The target is a putative nucleic acid-binding protein from Archaea that contains a PIN domain.

Target sequence: MIVIDASAIAKYVLKEEHWEQVRDYLTAEPRSLDLALAEVSNAIWKHQVIYRKISSSEAKVLFKVLQKLGADVLILESFVGYLSGATEIAVKLGLDVVFIE

Starting binder sequence: NLHRDHVNDASYIMSNRYRRRYEELSEKAKEAFDRAAEAMEKFEKGEVSDEELRRAIAEFARSIGKDSFAAWVLA

All structures and effects on binding described here are inferred from computer predictions, not measured.

Does A10L/R17I bring about stronger predicted binding than that of the starting design? Yes, it does. In the binder's first helix, Ala10 only grazes target Tyr12, whereas the larger Leu10 rests against both Tyr12 and Lys68. Ile17 gives up the arginine's hydrogen bonds to the backbone of target Leu26, Asp72 and Val73, and lies against Thr27 and Glu29. Added nonpolar contact may outweigh the lost bonds. Both mutations enter the baseline, the design that the next step builds on.

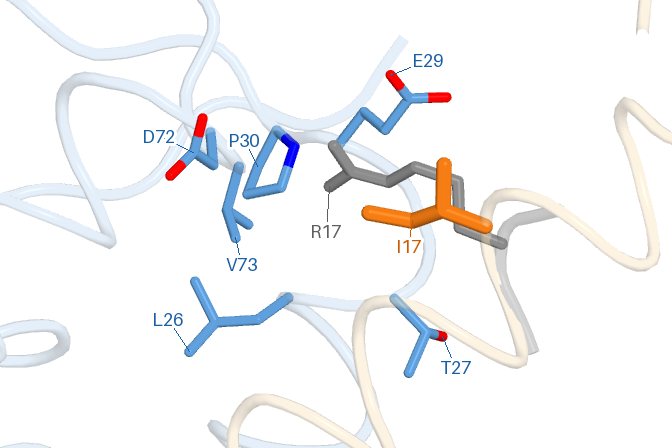
R17I near target Leu26, Thr27, Glu29, Asp72 and Val73, with the old side chain gray, the new one orange and target residues blue. In every panel, a dashed line is a polar contact in that particular model; the text goes by what most predictions agree on, which may be fewer bonds.

Would H6R/I17Y likely compromise the binder's hold on the target? Yes, the predicted hold is far weaker. In the first helix, Arg6 keeps the histidine's hydrogen bond to the backbone of target Val13, but loses Leu62 and puts a positive charge beside Lys15. Tyr17 touches target Glu29 but no longer Thr27. Charge repulsion plausibly contributes, and the baseline stays.

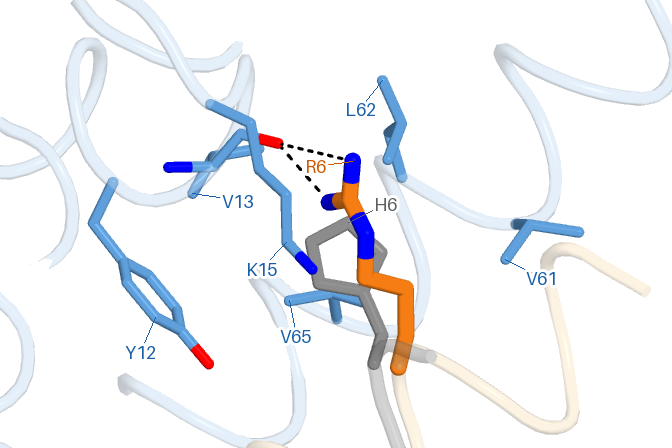
H6R beside target Val13, Lys15, Leu62 and Val65.

Is the L10E/M14E/F69L variant expected to hold onto the target as well as before? No, it holds far less well, and the model cannot place it reliably. The binder's Leu10 contacts target Tyr12 and Lys68, Met14 contacts Asp72, and Phe69, in the fourth helix, only brushes the target. Glutamates would replace two nonpolar contacts with charges, one beside the acidic Asp72, which may explain the loss.

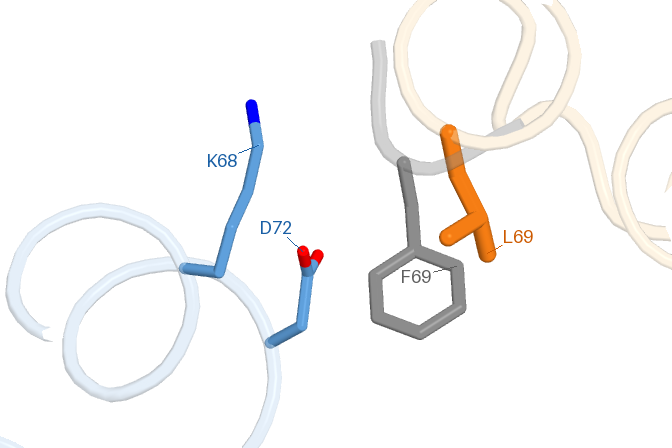
F69L laid onto the baseline's pose, near target Lys68 and Asp72.

Is the D9N/I17N variant predicted to bind more tightly than the baseline? No, binding is much weaker. The binder's Asp9, in the first helix, forms salt bridges with target Lys15 and Arg23; neutral Asn9 has only a hydrogen bond to Arg23 in their place. Asn17 bonds to the backbone of target Leu26 and Glu29, but this apparently cannot offset the lost charge and nonpolar surface.

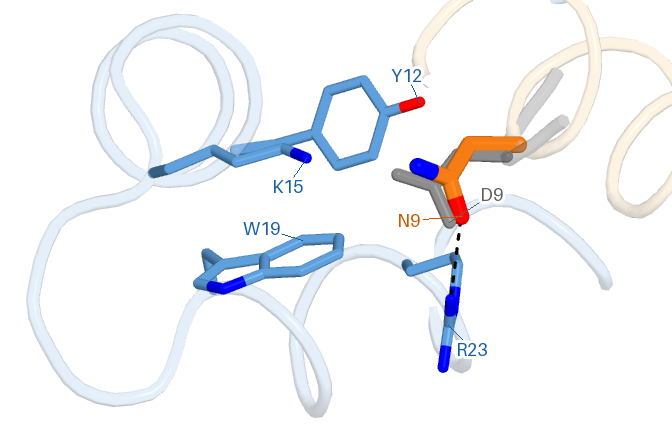
D9N among target Tyr12, Lys15, Trp19 and Arg23.

Should I prioritize L2F/F69H when choosing which binders to make? No, predicted binding falls sharply. At the start of the first helix, Phe2 meets the same target residues as leucine: Glu58, Val61 and Leu62. His69 is as peripheral as the phenylalanine it replaces. Binder His6 loses its bond to target Val13, perhaps because the bulkier ring shifts the helix, but the contacts give no clear cause.

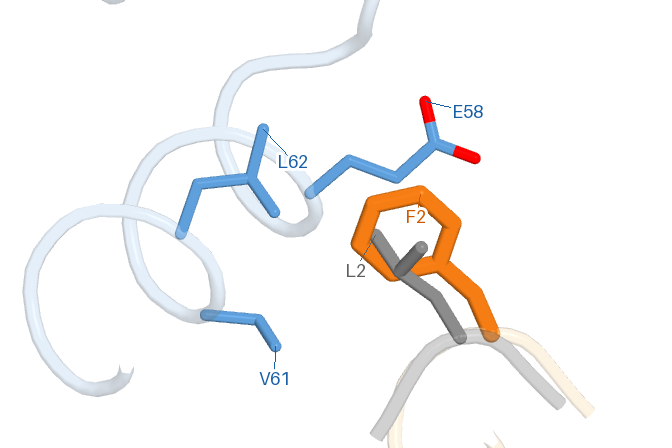
L2F beside target Glu58, Val61 and Leu62.

Does H3A/I13F/F69K bring about stronger predicted binding? No, it weakens greatly, and no trustworthy arrangement of the complex emerges. In the baseline, binder His3 touches target Val61, while Ile13, in the same helix, nestles among target Tyr12, Arg23, Leu26, Thr27 and Val73. Phenylalanine may be too large for that space, though trimming His3 or adding a lysine near target Lys68 could also hurt.

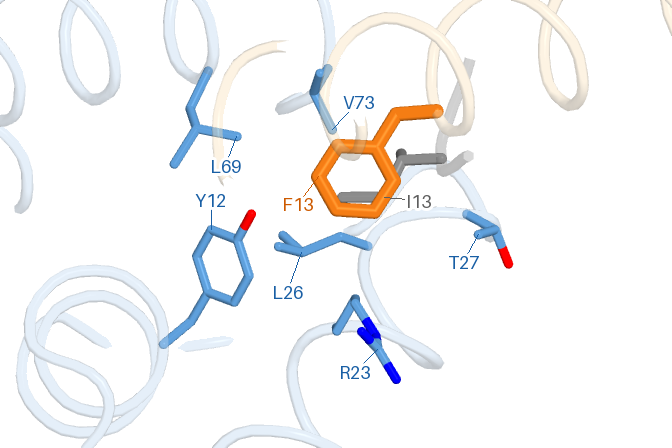
I13F among target Tyr12, Arg23, Leu26, Thr27 and Val73.

Would L2M/I13Y likely loosen the binder's grip? Yes, severely, and the model leaves its position uncertain. Methionine replaces the leucine lying on target Val61 and Leu62, and tyrosine puts another ring at the enclosed binder position 13. Crowding there is a reasonable suspicion, although neither mutation is tested alone.

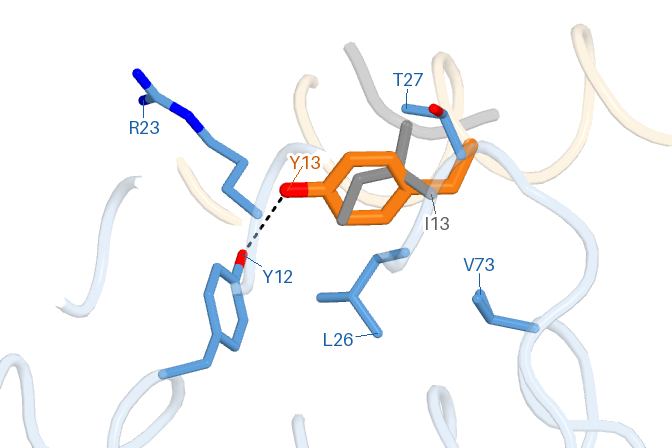
I13Y among target Tyr12, Arg23, Leu26, Thr27 and Val73.

Does the I17L/K66P/S68A variant still hold on as well in the prediction? No, it fares far worse, with no dependable binding geometry. The mutations remove the salt bridge from Lys66, in a binder loop, to target Asp72, and the hydrogen bond from Ser68, in the fourth helix, to target Lys68. They also reshape the side chain facing target Thr27 and Glu29. Proline may additionally distort the loop.

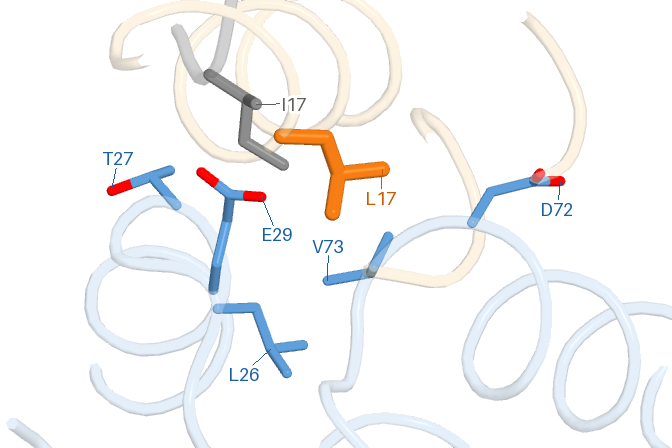
I17L laid onto the baseline's pose, near target Leu26, Thr27 and Glu29.

Is the H6Y/D9E/N16Q variant predicted to bind more tightly than the baseline? Yes, it binds more tightly. Along the first helix, Tyr6 keeps the bond to the backbone of target Val13, adds one to Lys15 and reaches Tyr12. Glu9 loses the salt bridge to target Lys15 but retains the one to Arg23 and hydrogen-bonds to Tyr12. Gln16 touches target Thr27, as asparagine does. The longer side chains at 6 and 9 may fit this partly aromatic, partly basic patch better. All three mutations join the baseline.

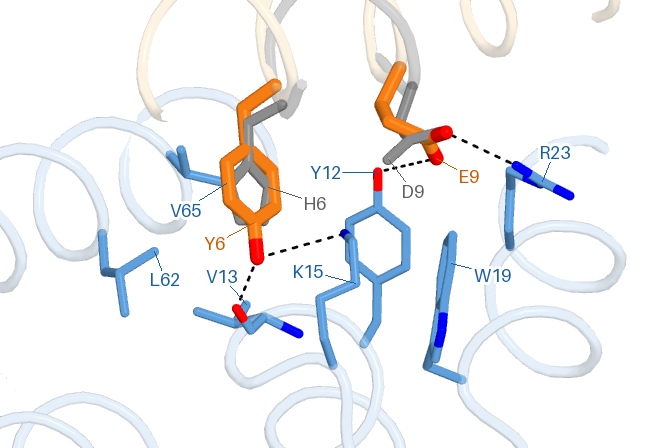
H6Y and D9E near target Tyr12, Val13, Lys15, Trp19 and Arg23.

Should L10A/K66L be a priority for making? No, predicted binding drops steeply. The binder's Leu10 now lies against target Tyr12, Lys68 and Leu69, whereas alanine makes no lasting contact. Leu66 still touches target Asp72 but cannot form the lysine's salt bridge. Either loss could matter, and the first fits the idea that Leu10 helps in the opening step.

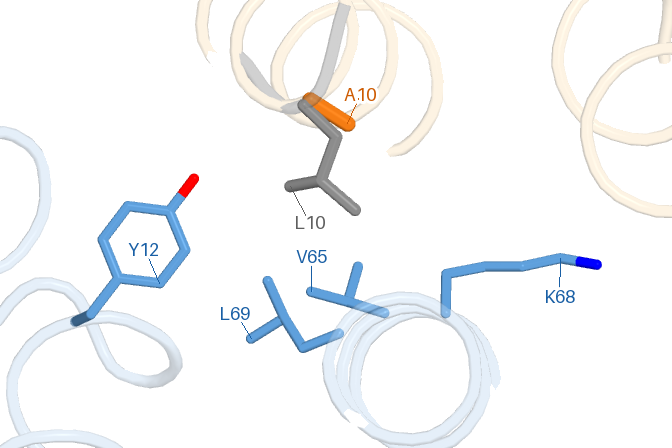
L10A near target Tyr12, Val65, Lys68 and Leu69.

Does I13M/W72Y strengthen predicted binding? No, it roughly matches the baseline. Met13 keeps target Leu26 and Val73, and trades Arg23 and Thr27 for Tyr12. In the binder's fourth helix, Tyr72 lies on target Lys64 and Lys68 just as tryptophan does. A flexible nonpolar chain and a smaller ring seem to be adequate substitutes, but neither is carried forward.

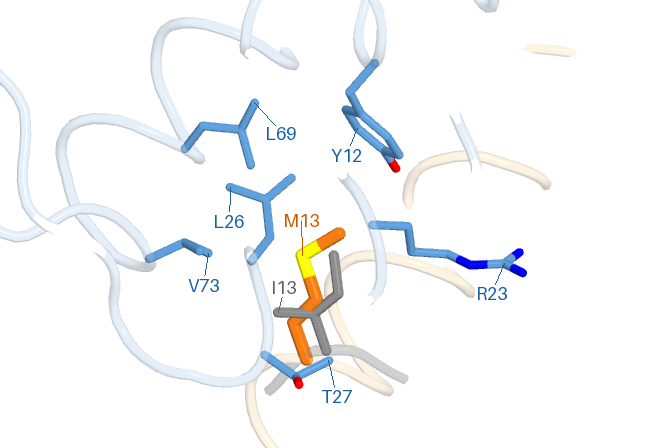
I13M among target Tyr12, Arg23, Leu26, Thr27 and Val73.

Would E9Q/R21S likely compromise the hold? Yes, the predicted hold is much poorer, and the model settles on no convincing placement. The mutations remove two salt bridges from the first helix, one from binder Glu9 to target Arg23 and one from binder Arg21 to target Glu29. These pairs may help fix the helix in place.

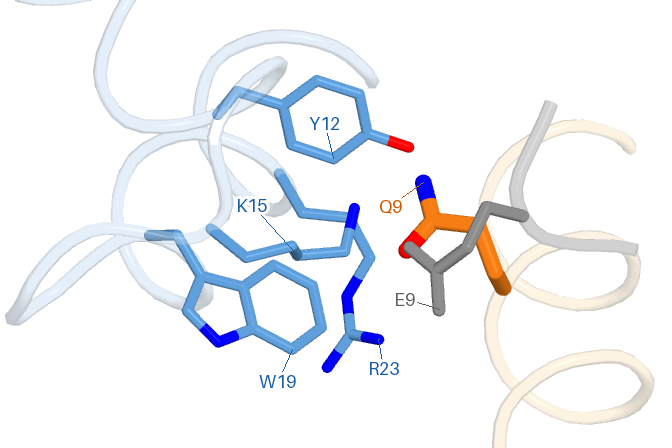
E9Q laid onto the baseline's pose, near target Tyr12, Trp19 and Arg23.

Is the E9Q/I13L/R21I variant expected to hold on as well as the baseline? No, far less well. Gln9 keeps the hydrogen bond to target Tyr12 but loses Trp19 and the Arg23 salt bridge. Leu13 retains only target Leu26 and Val73, and Ile21 makes no steady contact. Binder Arg20 also parts from target Glu29. As in the previous step, the missing charge pairs are a likely cause.

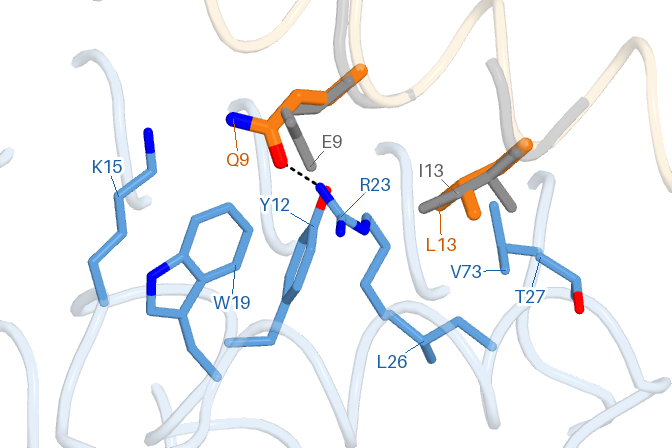
I13L and E9Q near target Tyr12, Trp19, Arg23, Leu26 and Val73.

Does the I13Y/F69E variant bind more tightly in the model? No, binding is far weaker, and its orientation cannot be trusted. Binder position 13 again receives a ring, while Glu69 would put a negative charge where phenylalanine touches target Asp72. Crowding and repulsion are both possible.

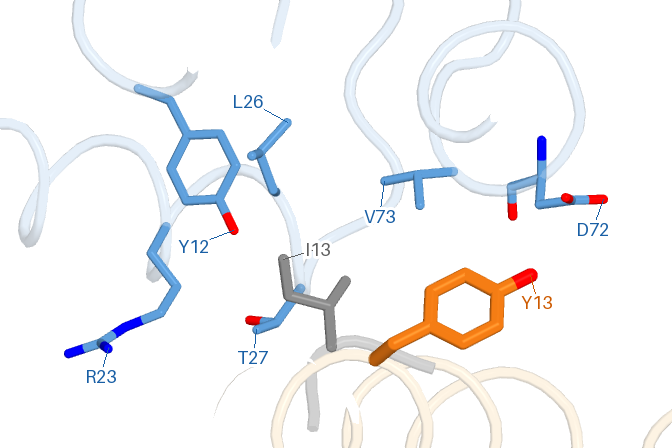
I13Y laid onto the baseline's pose, near target Arg23, Leu26, Thr27 and Val73.

Should I put Y6E/R20S ahead of the baseline for making? There is no particular reason to, as predicted binding is about the same. Glu6 swaps the tyrosine's hydrogen bonds for a salt bridge to target Lys15 and keeps Leu62 and Val65. Ser20, farther along the first helix, loses the arginine's bonds to target Thr27 and Glu29. A gain may offset a loss, or both mutations may matter little. The baseline stays.

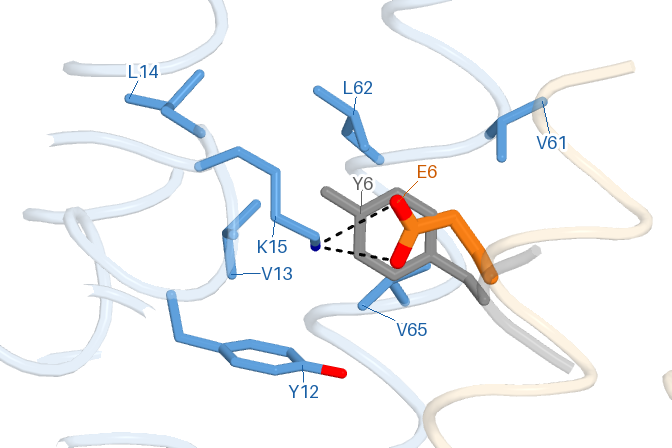
Y6E beside target Lys15, Val61, Leu62 and Val65.

Does L2Q/R20Y bring about stronger predicted binding? No, binding weakens. Gln2 still touches target Glu58 and Val61, though its polar tip may suit valine less than leucine does. Tyr20 forms no stable contact in place of the arginine's bonds, and binder Glu9 and Ile13 both lose target Arg23. The two mutations' effects cannot be separated.

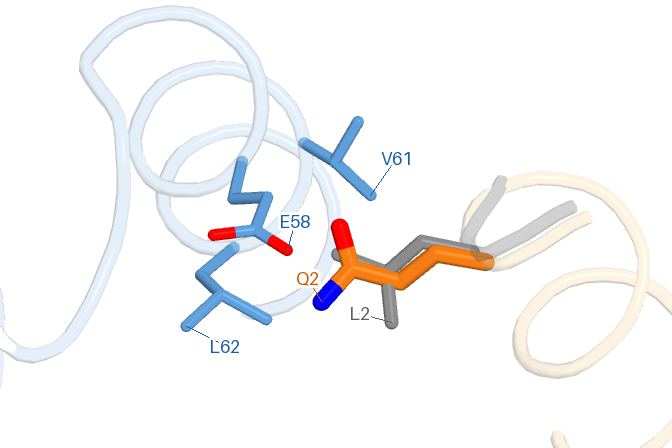
L2Q beside target Glu58, Val61 and Leu62.

The best design overall is the baseline carrying H6Y/D9E/A10L/N16Q/R17I. It is predicted to bind far better than the starting design, with a confidently modelled interface.

Final binder sequence: NLHRDYVNELSYIMSQIYRRRYEELSEKAKEAFDRAAEAMEKFEKGEVSDEELRRAIAEFARSIGKDSFAAWVLA

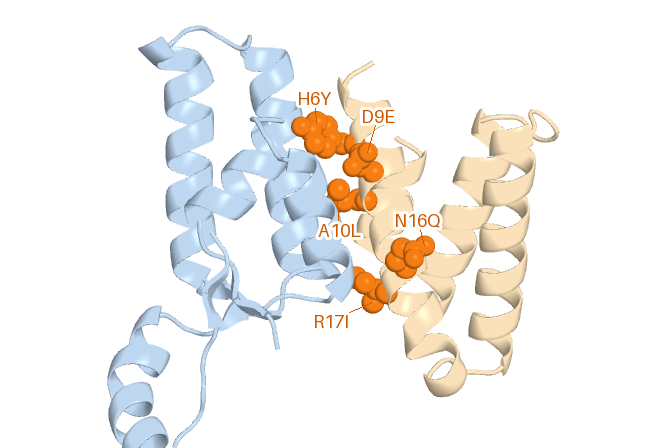
The whole final complex, with the target pale blue, the binder pale orange and side chains that differ from the start shown as orange spheres.

The predictions favor a binder whose first helix carries most of the interface, with nonpolar side chains in the middle and charge pairs on either side. The middle takes leucine at 10 against target Tyr12, Lys68 and Leu69, isoleucine or methionine at 13 against Leu26 and Val73, and isoleucine at 17 against Thr27 and Glu29. The favored charges are an acid at binder position 9 for target Arg23 and arginine at 21 for Glu29. Binder position 6 suits tyrosine or glutamate facing target Lys15, and position 2 suits leucine near Val61. Beyond that helix, the favored designs keep Lys66 paired with target Asp72 and an aromatic ring at 72 over target Lys64 and Lys68.

The predictions argue against rings at binder position 13, a positive charge at 6, a neutral amide at 9, and acids facing target Asp72. Every step combines mutations, so these preferences are inferences from the combinations tried.